# A minibinder and its variants against the PksJ carrier domain

The starting design is an 85-residue helical minibinder that rests its first two helices against the carrier domain of the Bacillus subtilis polyketide synthase PksJ. All structures and binding outcomes here are computed predictions, not laboratory measurements.

Target: SSLEASLSNMVSAILKVNSEDIDVNTELSEYGFDSVTFTVFTNKINEEFQLELTPTIFFEYGSLHSLAEYLTVEH

Starting design: SMLAEVEQDERTIRVMKEMAKTAPPDILRKFVPFLTSKIKSLEYVLKEQIEHGTSPDVGKIIALAKKLIKMAKDLKKAILEKLAQ

The two are predicted to dock like this:
């Protein structure tokens, strides 16, 4: 989806990898995300979509696919 | 700003503290490395602000970082005790 593509581009910028190398079904922690990078990613999402999320969402929605589904339903 | 980032950390830790009351063990196990990493990040912020901080917010950042390190360590300890049961 275009939302998944947008999120992949943000992750690409954070991890400094090509967005095409990001599997939207893989847990972000498997790419080495930690509390710092989850926070950075959350801040980028909040800025782009005008939201007030905390990185705690990744405990429930730890892949880009699941996160995109959550954001579509809730926002 | 550094103050805004540390204030976001406070919101995150407070949400996690509330979540920990009802979270299942598989979620609590994910909290442990998150809190460990956050404590290290906050300890780095604290050191940098004490040694090199020049903004008007240095005092607020230091005070908040100290508070959050304690909160995160206490939460991590409580979670580890729960998981040991």
């Amino acid at each position: 989806s275009s939302l998944e593509a947008s999120l992949s581009n943000m992750v690409s910028a954070i991890l400094k990898v090509n967005s095409e190398d990001i599997d939207v079904n893989t847990e972000l922690s498997e790419y080495g995300f930690d509390s710092v990078t989850f926070t950075v990613f959350t801040n980028k999402i909040n800025e782009e979509f005008q939201l007030e999320l905390t990185p705690t969402i990744f405990f429930e929605y730890g892949s880009l696919h699941s996160l995109a589904e959550y954001l579509t339903v809730e926002h | 700003s550094m103050l805004a980032e540390v204030e976001q950390d406070e919101r995150t830790i407070r949400v996690m503290k509330e979540m920990a009351k009802t979270a299942p063990p598989d979620i609590l196990r994910k909290f442990v490395p998150f809190l460990t990493s956050k404590i290290k990040s906050l300890e780095y912020v604290l050191k940098e602000q004490i040694e090199h901080g020049t903004s008007p917010d240095v005092g607020k950042i230091i005070a908040l970082a100290k508070k959050l390190i304690k909160m995160a360590k206490d939460l991590k300890k409580a979670i580890l005790e729960k998981l040991a049961q």

On binder helix 1, Q8 hydrogen-bonds to the backbone of target L53, T12 lies against target P55, and V15, M16 and M19 gather around target T56. Binder M16 also touches target F59, as do K30 and F31 from binder helix 2. Further along that helix, F34 contacts target S35, F38, P55 and F59. Binder F34, S37 and K38 make hydrogen bonds to target S35, and K38 makes another to target T39.

Each trial changes the baseline, the best design so far, and only an improvement replaces it.

## Trial 1: R11I and L35I

Together, R11I and L35I are predicted to destabilize the complex greatly. Binder R11, on helix 1, only grazes target T54, and binder L35, on helix 2, has no lasting target contact. The variant cannot be placed reliably, which these sparse contacts do not explain.

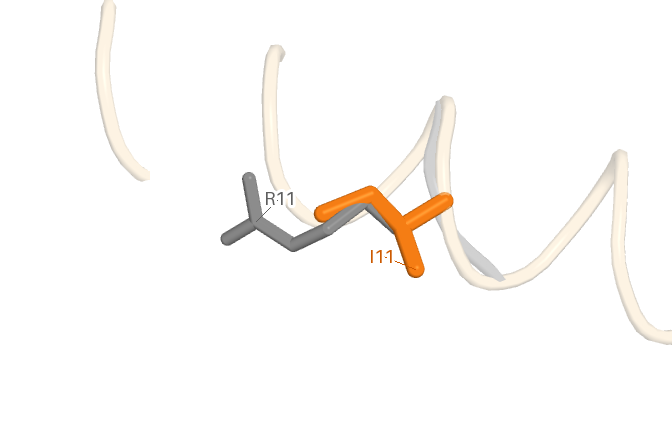
R11I, with the old binder overlaid on the new pose, the old side chain gray and the new orange; target residues, blue elsewhere, are too distant to appear. Each close-up shows one of several predicted models, with close polar atoms joined by dashes; a bond that most other predictions lack is treated as absent in the text.

## Trial 2: T12W

T12W gives a far poorer predicted binder. The small threonine on helix 1 fits against target P55, whereas tryptophan leaves the binding mode uncertain. Its large indole ring probably lacks room there.

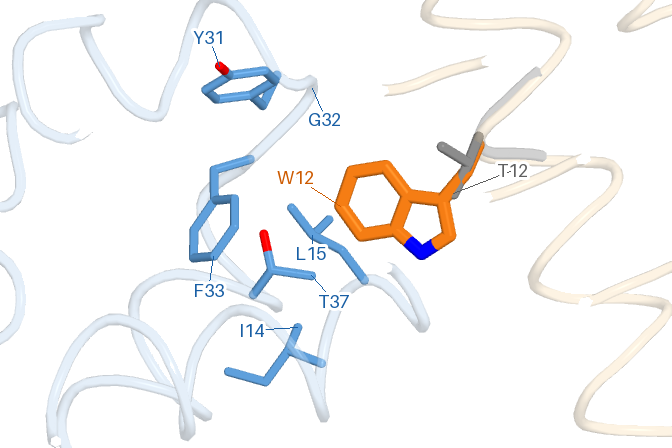
T12W, overlaid on the new pose, with target residues including Y31, G32 and F33.

## Trial 3: V15Y and F34E

With V15Y and F34E, the model finds binding much less likely. Binder V15 touches target T56, and F34 sits among target S35, F38, P55 and F59. No convincing arrangement survives. A charge on this largely nonpolar patch may be responsible, but so may the added bulk at position 15.

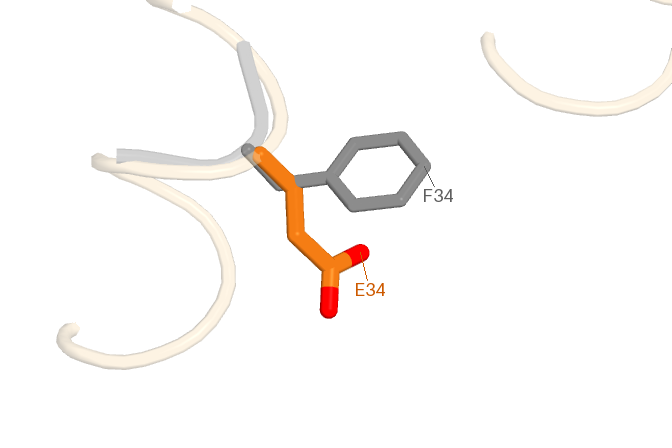
F34E, overlaid on the new pose, with no target residue in range.

## Trial 4: Q8L and F31V

The Q8L and F31V variant is expected to be a much weaker binder. Leucine cannot reproduce the hydrogen bond from Q8 to the target L53 backbone, and valine has less reach than phenylalanine toward target F59. Either could explain why the binder no longer settles clearly.

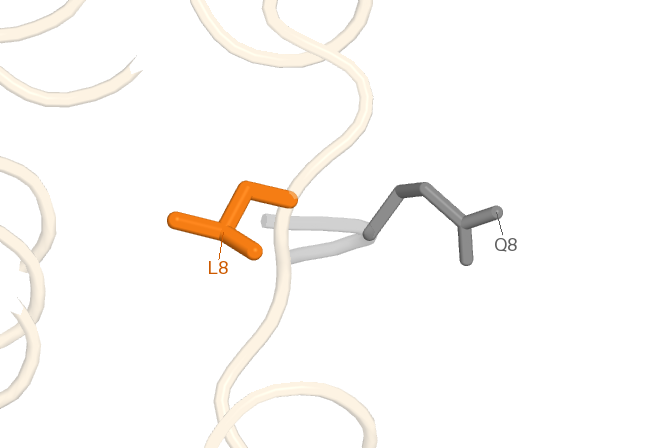
Q8L, overlaid on the new pose, with no target residue nearby.

## Trial 5: V15R

V15R is predicted to destabilize the complex severely. Valine offers target T56 a compact nonpolar surface, while the arginine variant has no dependable placement. A long, charged side chain seems ill suited to this close contact.

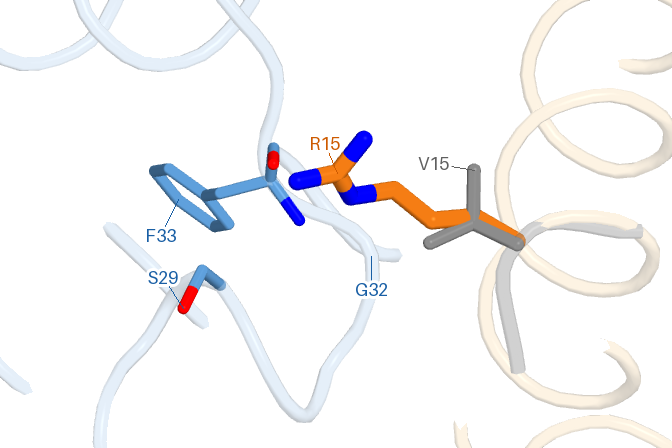
V15R, overlaid on the new pose, with target S29, G32 and F33.

## Trial 6: Q8V

Q8V makes a poorer predicted binder. Valine loses the hydrogen bond to the target L53 backbone and finds no steady replacement, while binder M16 loses touch with target T56. Position 8 appears to benefit from a longer, polar side chain.

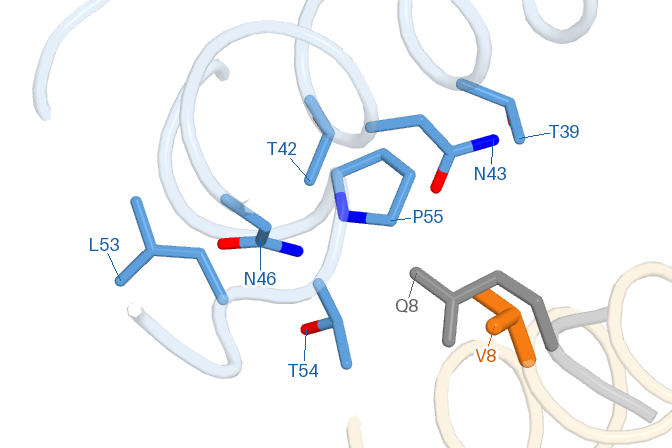
Q8V, with target residues including N43, L53 and P55.

## Trial 7: M19S and K30W

By the model, M19S with K30W is far less likely to bind. In the baseline, M19 on helix 1 meets target T56, and K30 on helix 2 lies against target F59. The variant's position is uncertain, perhaps because serine leaves a gap or tryptophan crowds its neighbours.

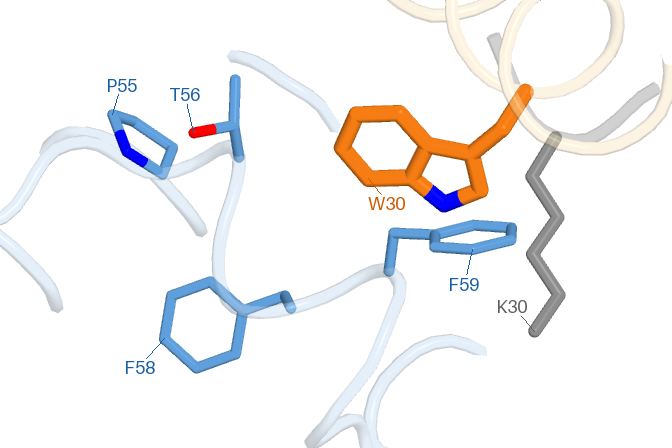
K30W, with target P55, T56, F58 and F59.

## Trial 8: K17Q and F31M

Together, K17Q and F31M are predicted to stabilize the complex greatly. Position 17, on helix 1, has no steady target contact before or after, and M31 touches target F59 as F31 did. Around them, the interface shifts. Binder I27 now meets target E60, and K30 gains a hydrogen bond to the target F59 backbone. Binder Q8 switches its hydrogen bond from target L53 to N43, while K38 loses its bond to target T39.

Flexible methionine may let helix 2 settle better around target F59, although neither change is tested alone. Both enter the baseline.

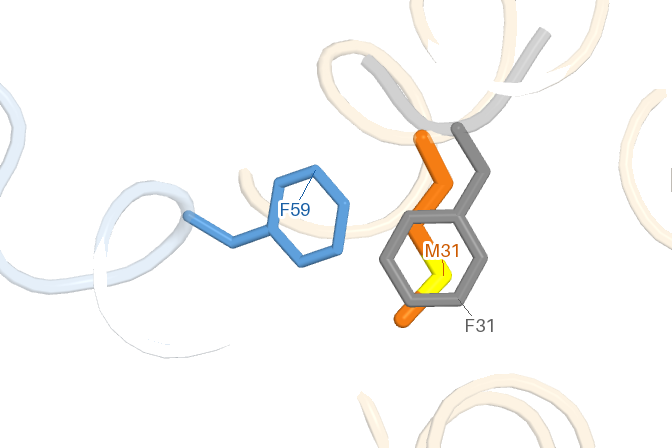
F31M, with target F59.

## Trial 9: K30N

K30N is expected to give a much weaker binder. The baseline's lysine does three jobs: it forms a salt bridge with target E27, hydrogen-bonds to the target F59 backbone and packs against that same residue. Short, neutral asparagine probably cannot do all three, and no reliable complex emerges.

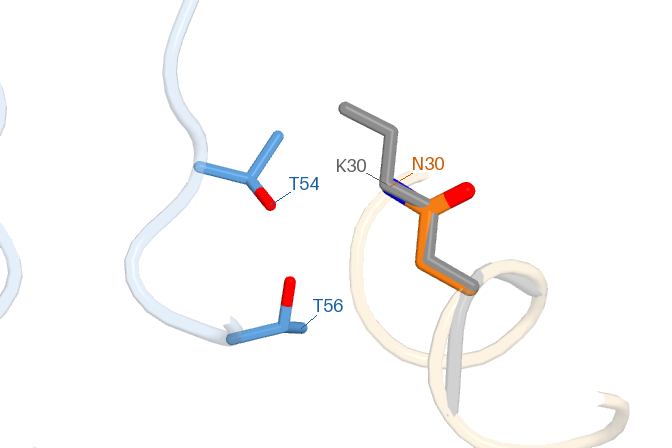
K30N, overlaid on the new pose, with target T54 and T56.

## Trial 10: F34I

F34I yields a far poorer predicted binder. Phenylalanine spans target S35, F38, P55 and F59, but isoleucine leaves the docking unresolved. Since both are hydrophobic, the ring's size and flat shape probably matter.

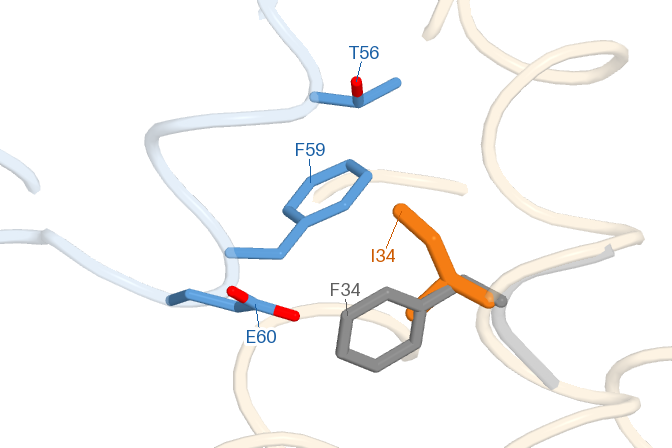
F34I, overlaid on the new pose, with target T56, F59 and E60.

## Trial 11: T12N and F34L

Combining T12N and F34L makes binding much less likely, by the model. Both original residues touch target P55, one from each helix, and the variant finds no clear seat. Losing the ring is a plausible cause, though the more polar asparagine may contribute.

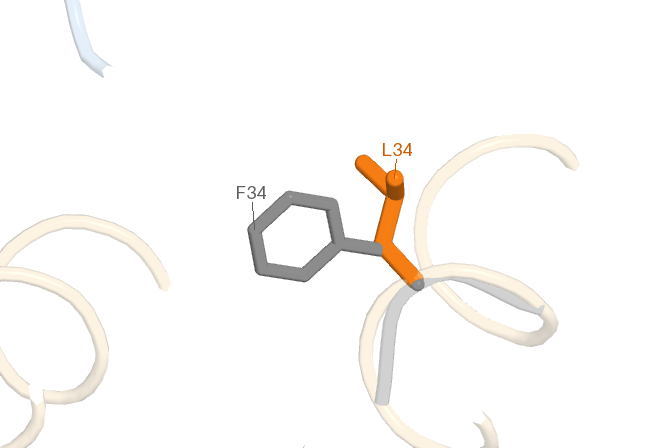
F34L, overlaid on the new pose, with no target residue close enough to show.

## Trial 12: M31I and F34I

M31I with F34I is predicted to destabilize the complex sharply. Two helix 2 side chains that touch target F59 become shorter and branched near the backbone, and the fit becomes uncertain. F34I is very damaging alone, so this says little about M31I.

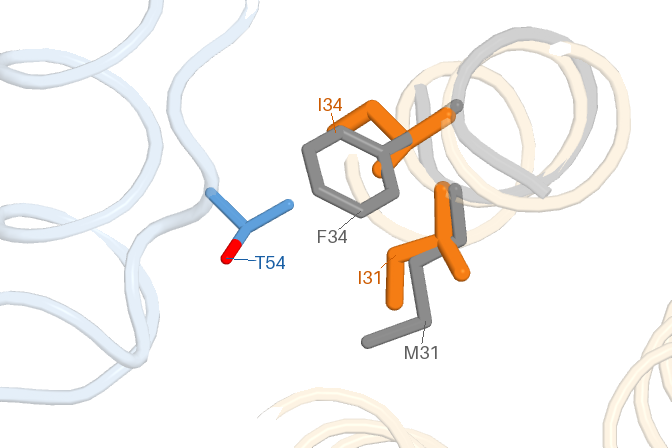
M31I and F34I, overlaid on the new pose, with target T54.

## Trial 13: D26R

D26R makes a slightly better predicted binder. The aspartate on helix 2 has no steady target partner, whereas arginine forms a salt bridge with target E60. The gain may be small because water competes for charged groups at the edge of an interface. R26 is carried forward.

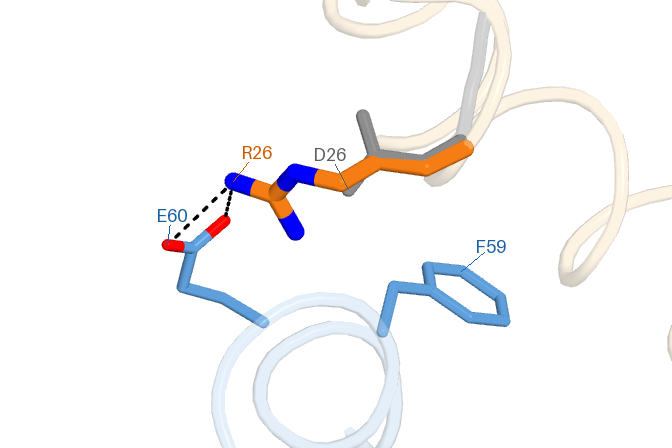
D26R, with target F59 and E60.

## Trial 14: F34R and K38T

A much weaker binder is expected from F34R and K38T. The first puts a charge where phenylalanine meets target F38, P55 and F59, and the second shortens a side chain resting on target S35. The model cannot place the variant confidently. Earlier results point toward F34R, but the effects are not separated.

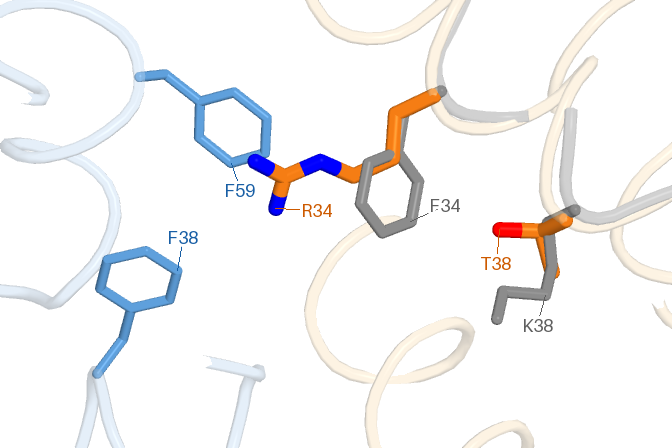
F34R and K38T, overlaid on the new pose, with target F38 and F59.

## Trial 15: E7K and K38L

With E7K and K38L, the model finds binding more likely. Position 7, on helix 1, holds no steady target contact in either form. L38 keeps the backbone hydrogen bond to target S35 but not the lysine's packing there. Meanwhile binder R11 settles against target T54, and S37 adds a hydrogen bond to the target S35 backbone.

A subtle reseating of the helices could account for the gain, which cannot be assigned to either change. Both join the baseline.

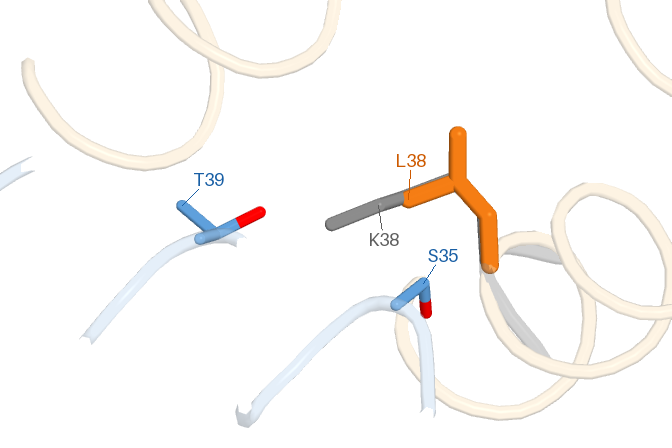
K38L, with target S35 and T39.

## Trial 16: T36I and L68K

The T36I and L68K variant is expected to be a weaker binder. Neither position 36, on helix 2, nor position 68, on helix 3, steadily touches the target before or after, so the contacts offer no explanation. An effect on the binder's own fold is possible.

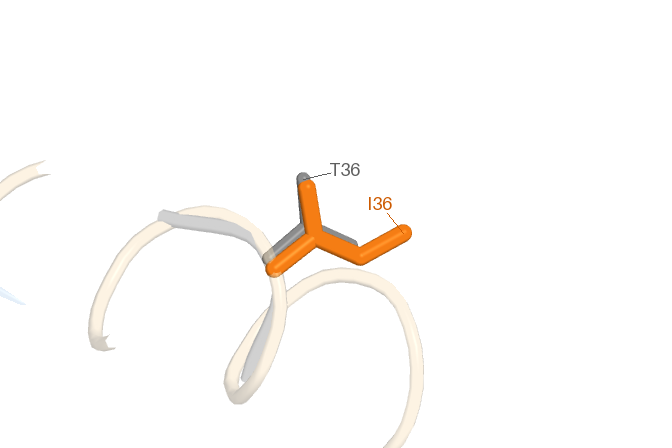
T36I, with no target residue in range.

## Trial 17: M16H

M16H is predicted to destabilize the complex greatly. Methionine reaches from helix 1 to both target T56 and F59, while histidine leaves no well-defined interface. Its rigid, polar ring is probably a poor substitute for a pliable nonpolar chain.

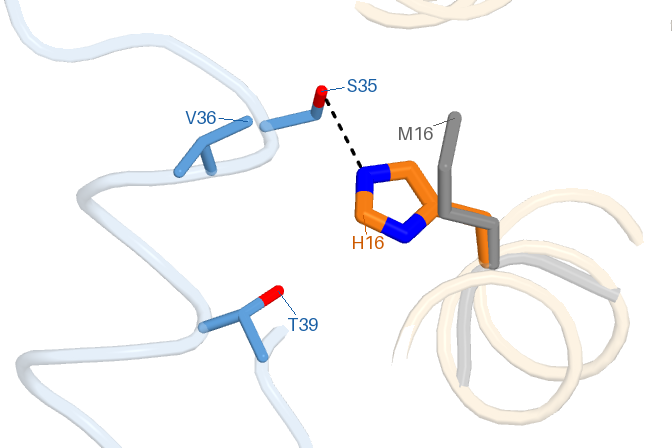
M16H, overlaid on the new pose, with target S35, V36 and T39.

## Trial 18: R26Y and F34V

R26Y and F34V produce a far poorer predicted binder. Tyrosine lacks the charge to pair with target E60, valine offers much less surface to target F38, P55 and F59, and the resulting placement is unreliable. Given the slight benefit of R26, F34V is the likelier cause, though it is not isolated.

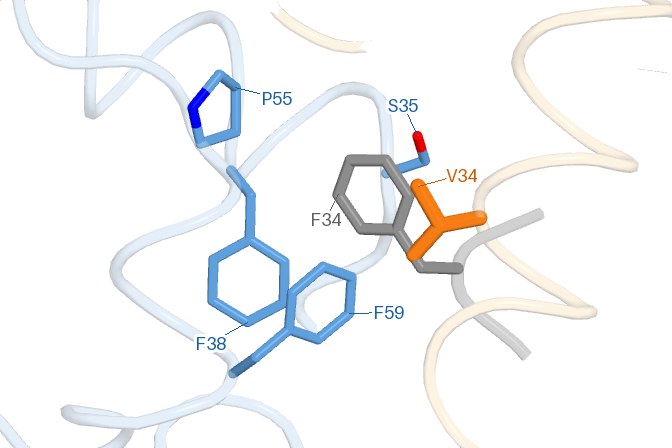
F34V, with target S35, F38, P55 and F59.

## The design with E7K, K17Q, D26R, F31M and K38L

The best design overall comes from trial 15. It is a far better predicted binder than the start, and its interface is modelled with confidence.

Final design: SMLAEVKQDERTIRVMQEMAKTAPPRILRKMVPFLTSLIKSLEYVLKEQIEHGTSPDVGKIIALAKKLIKMAKDLKKAILEKLAQ

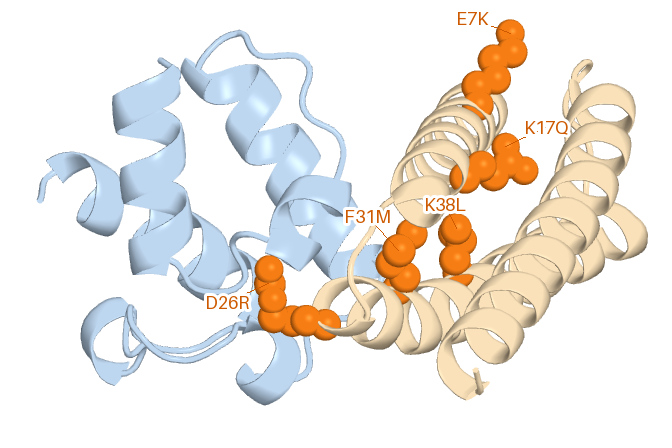
The final complex, with the target pale blue, the binder pale orange and side chains that differ from the start as orange spheres.

Against this target, the predictions favor close, mostly nonpolar packing over target P55, T56 and F59. They favor phenylalanine at binder position 34, since every variant lacking it fares far worse. Around it, they favor a small residue at 12, a compact nonpolar one at 15 and a flexible hydrophobic chain at 16. Binder M19 and M31 complete the cover over target F59, although their support comes only from paired changes.

Around this patch, the predictions favor polar side chains with enough reach: binder Q8 for target N43, binder K30 for target E27 and the F59 backbone, and, more modestly, binder R26 for target E60. Binder S37 and the backbone at position 38 hold target S35. The changes to avoid, by the model, are bulk at 12, a long charged residue at 15, a polar ring at 16, shorter side chains at 8 or 30, and loss of the aromatic ring at 34.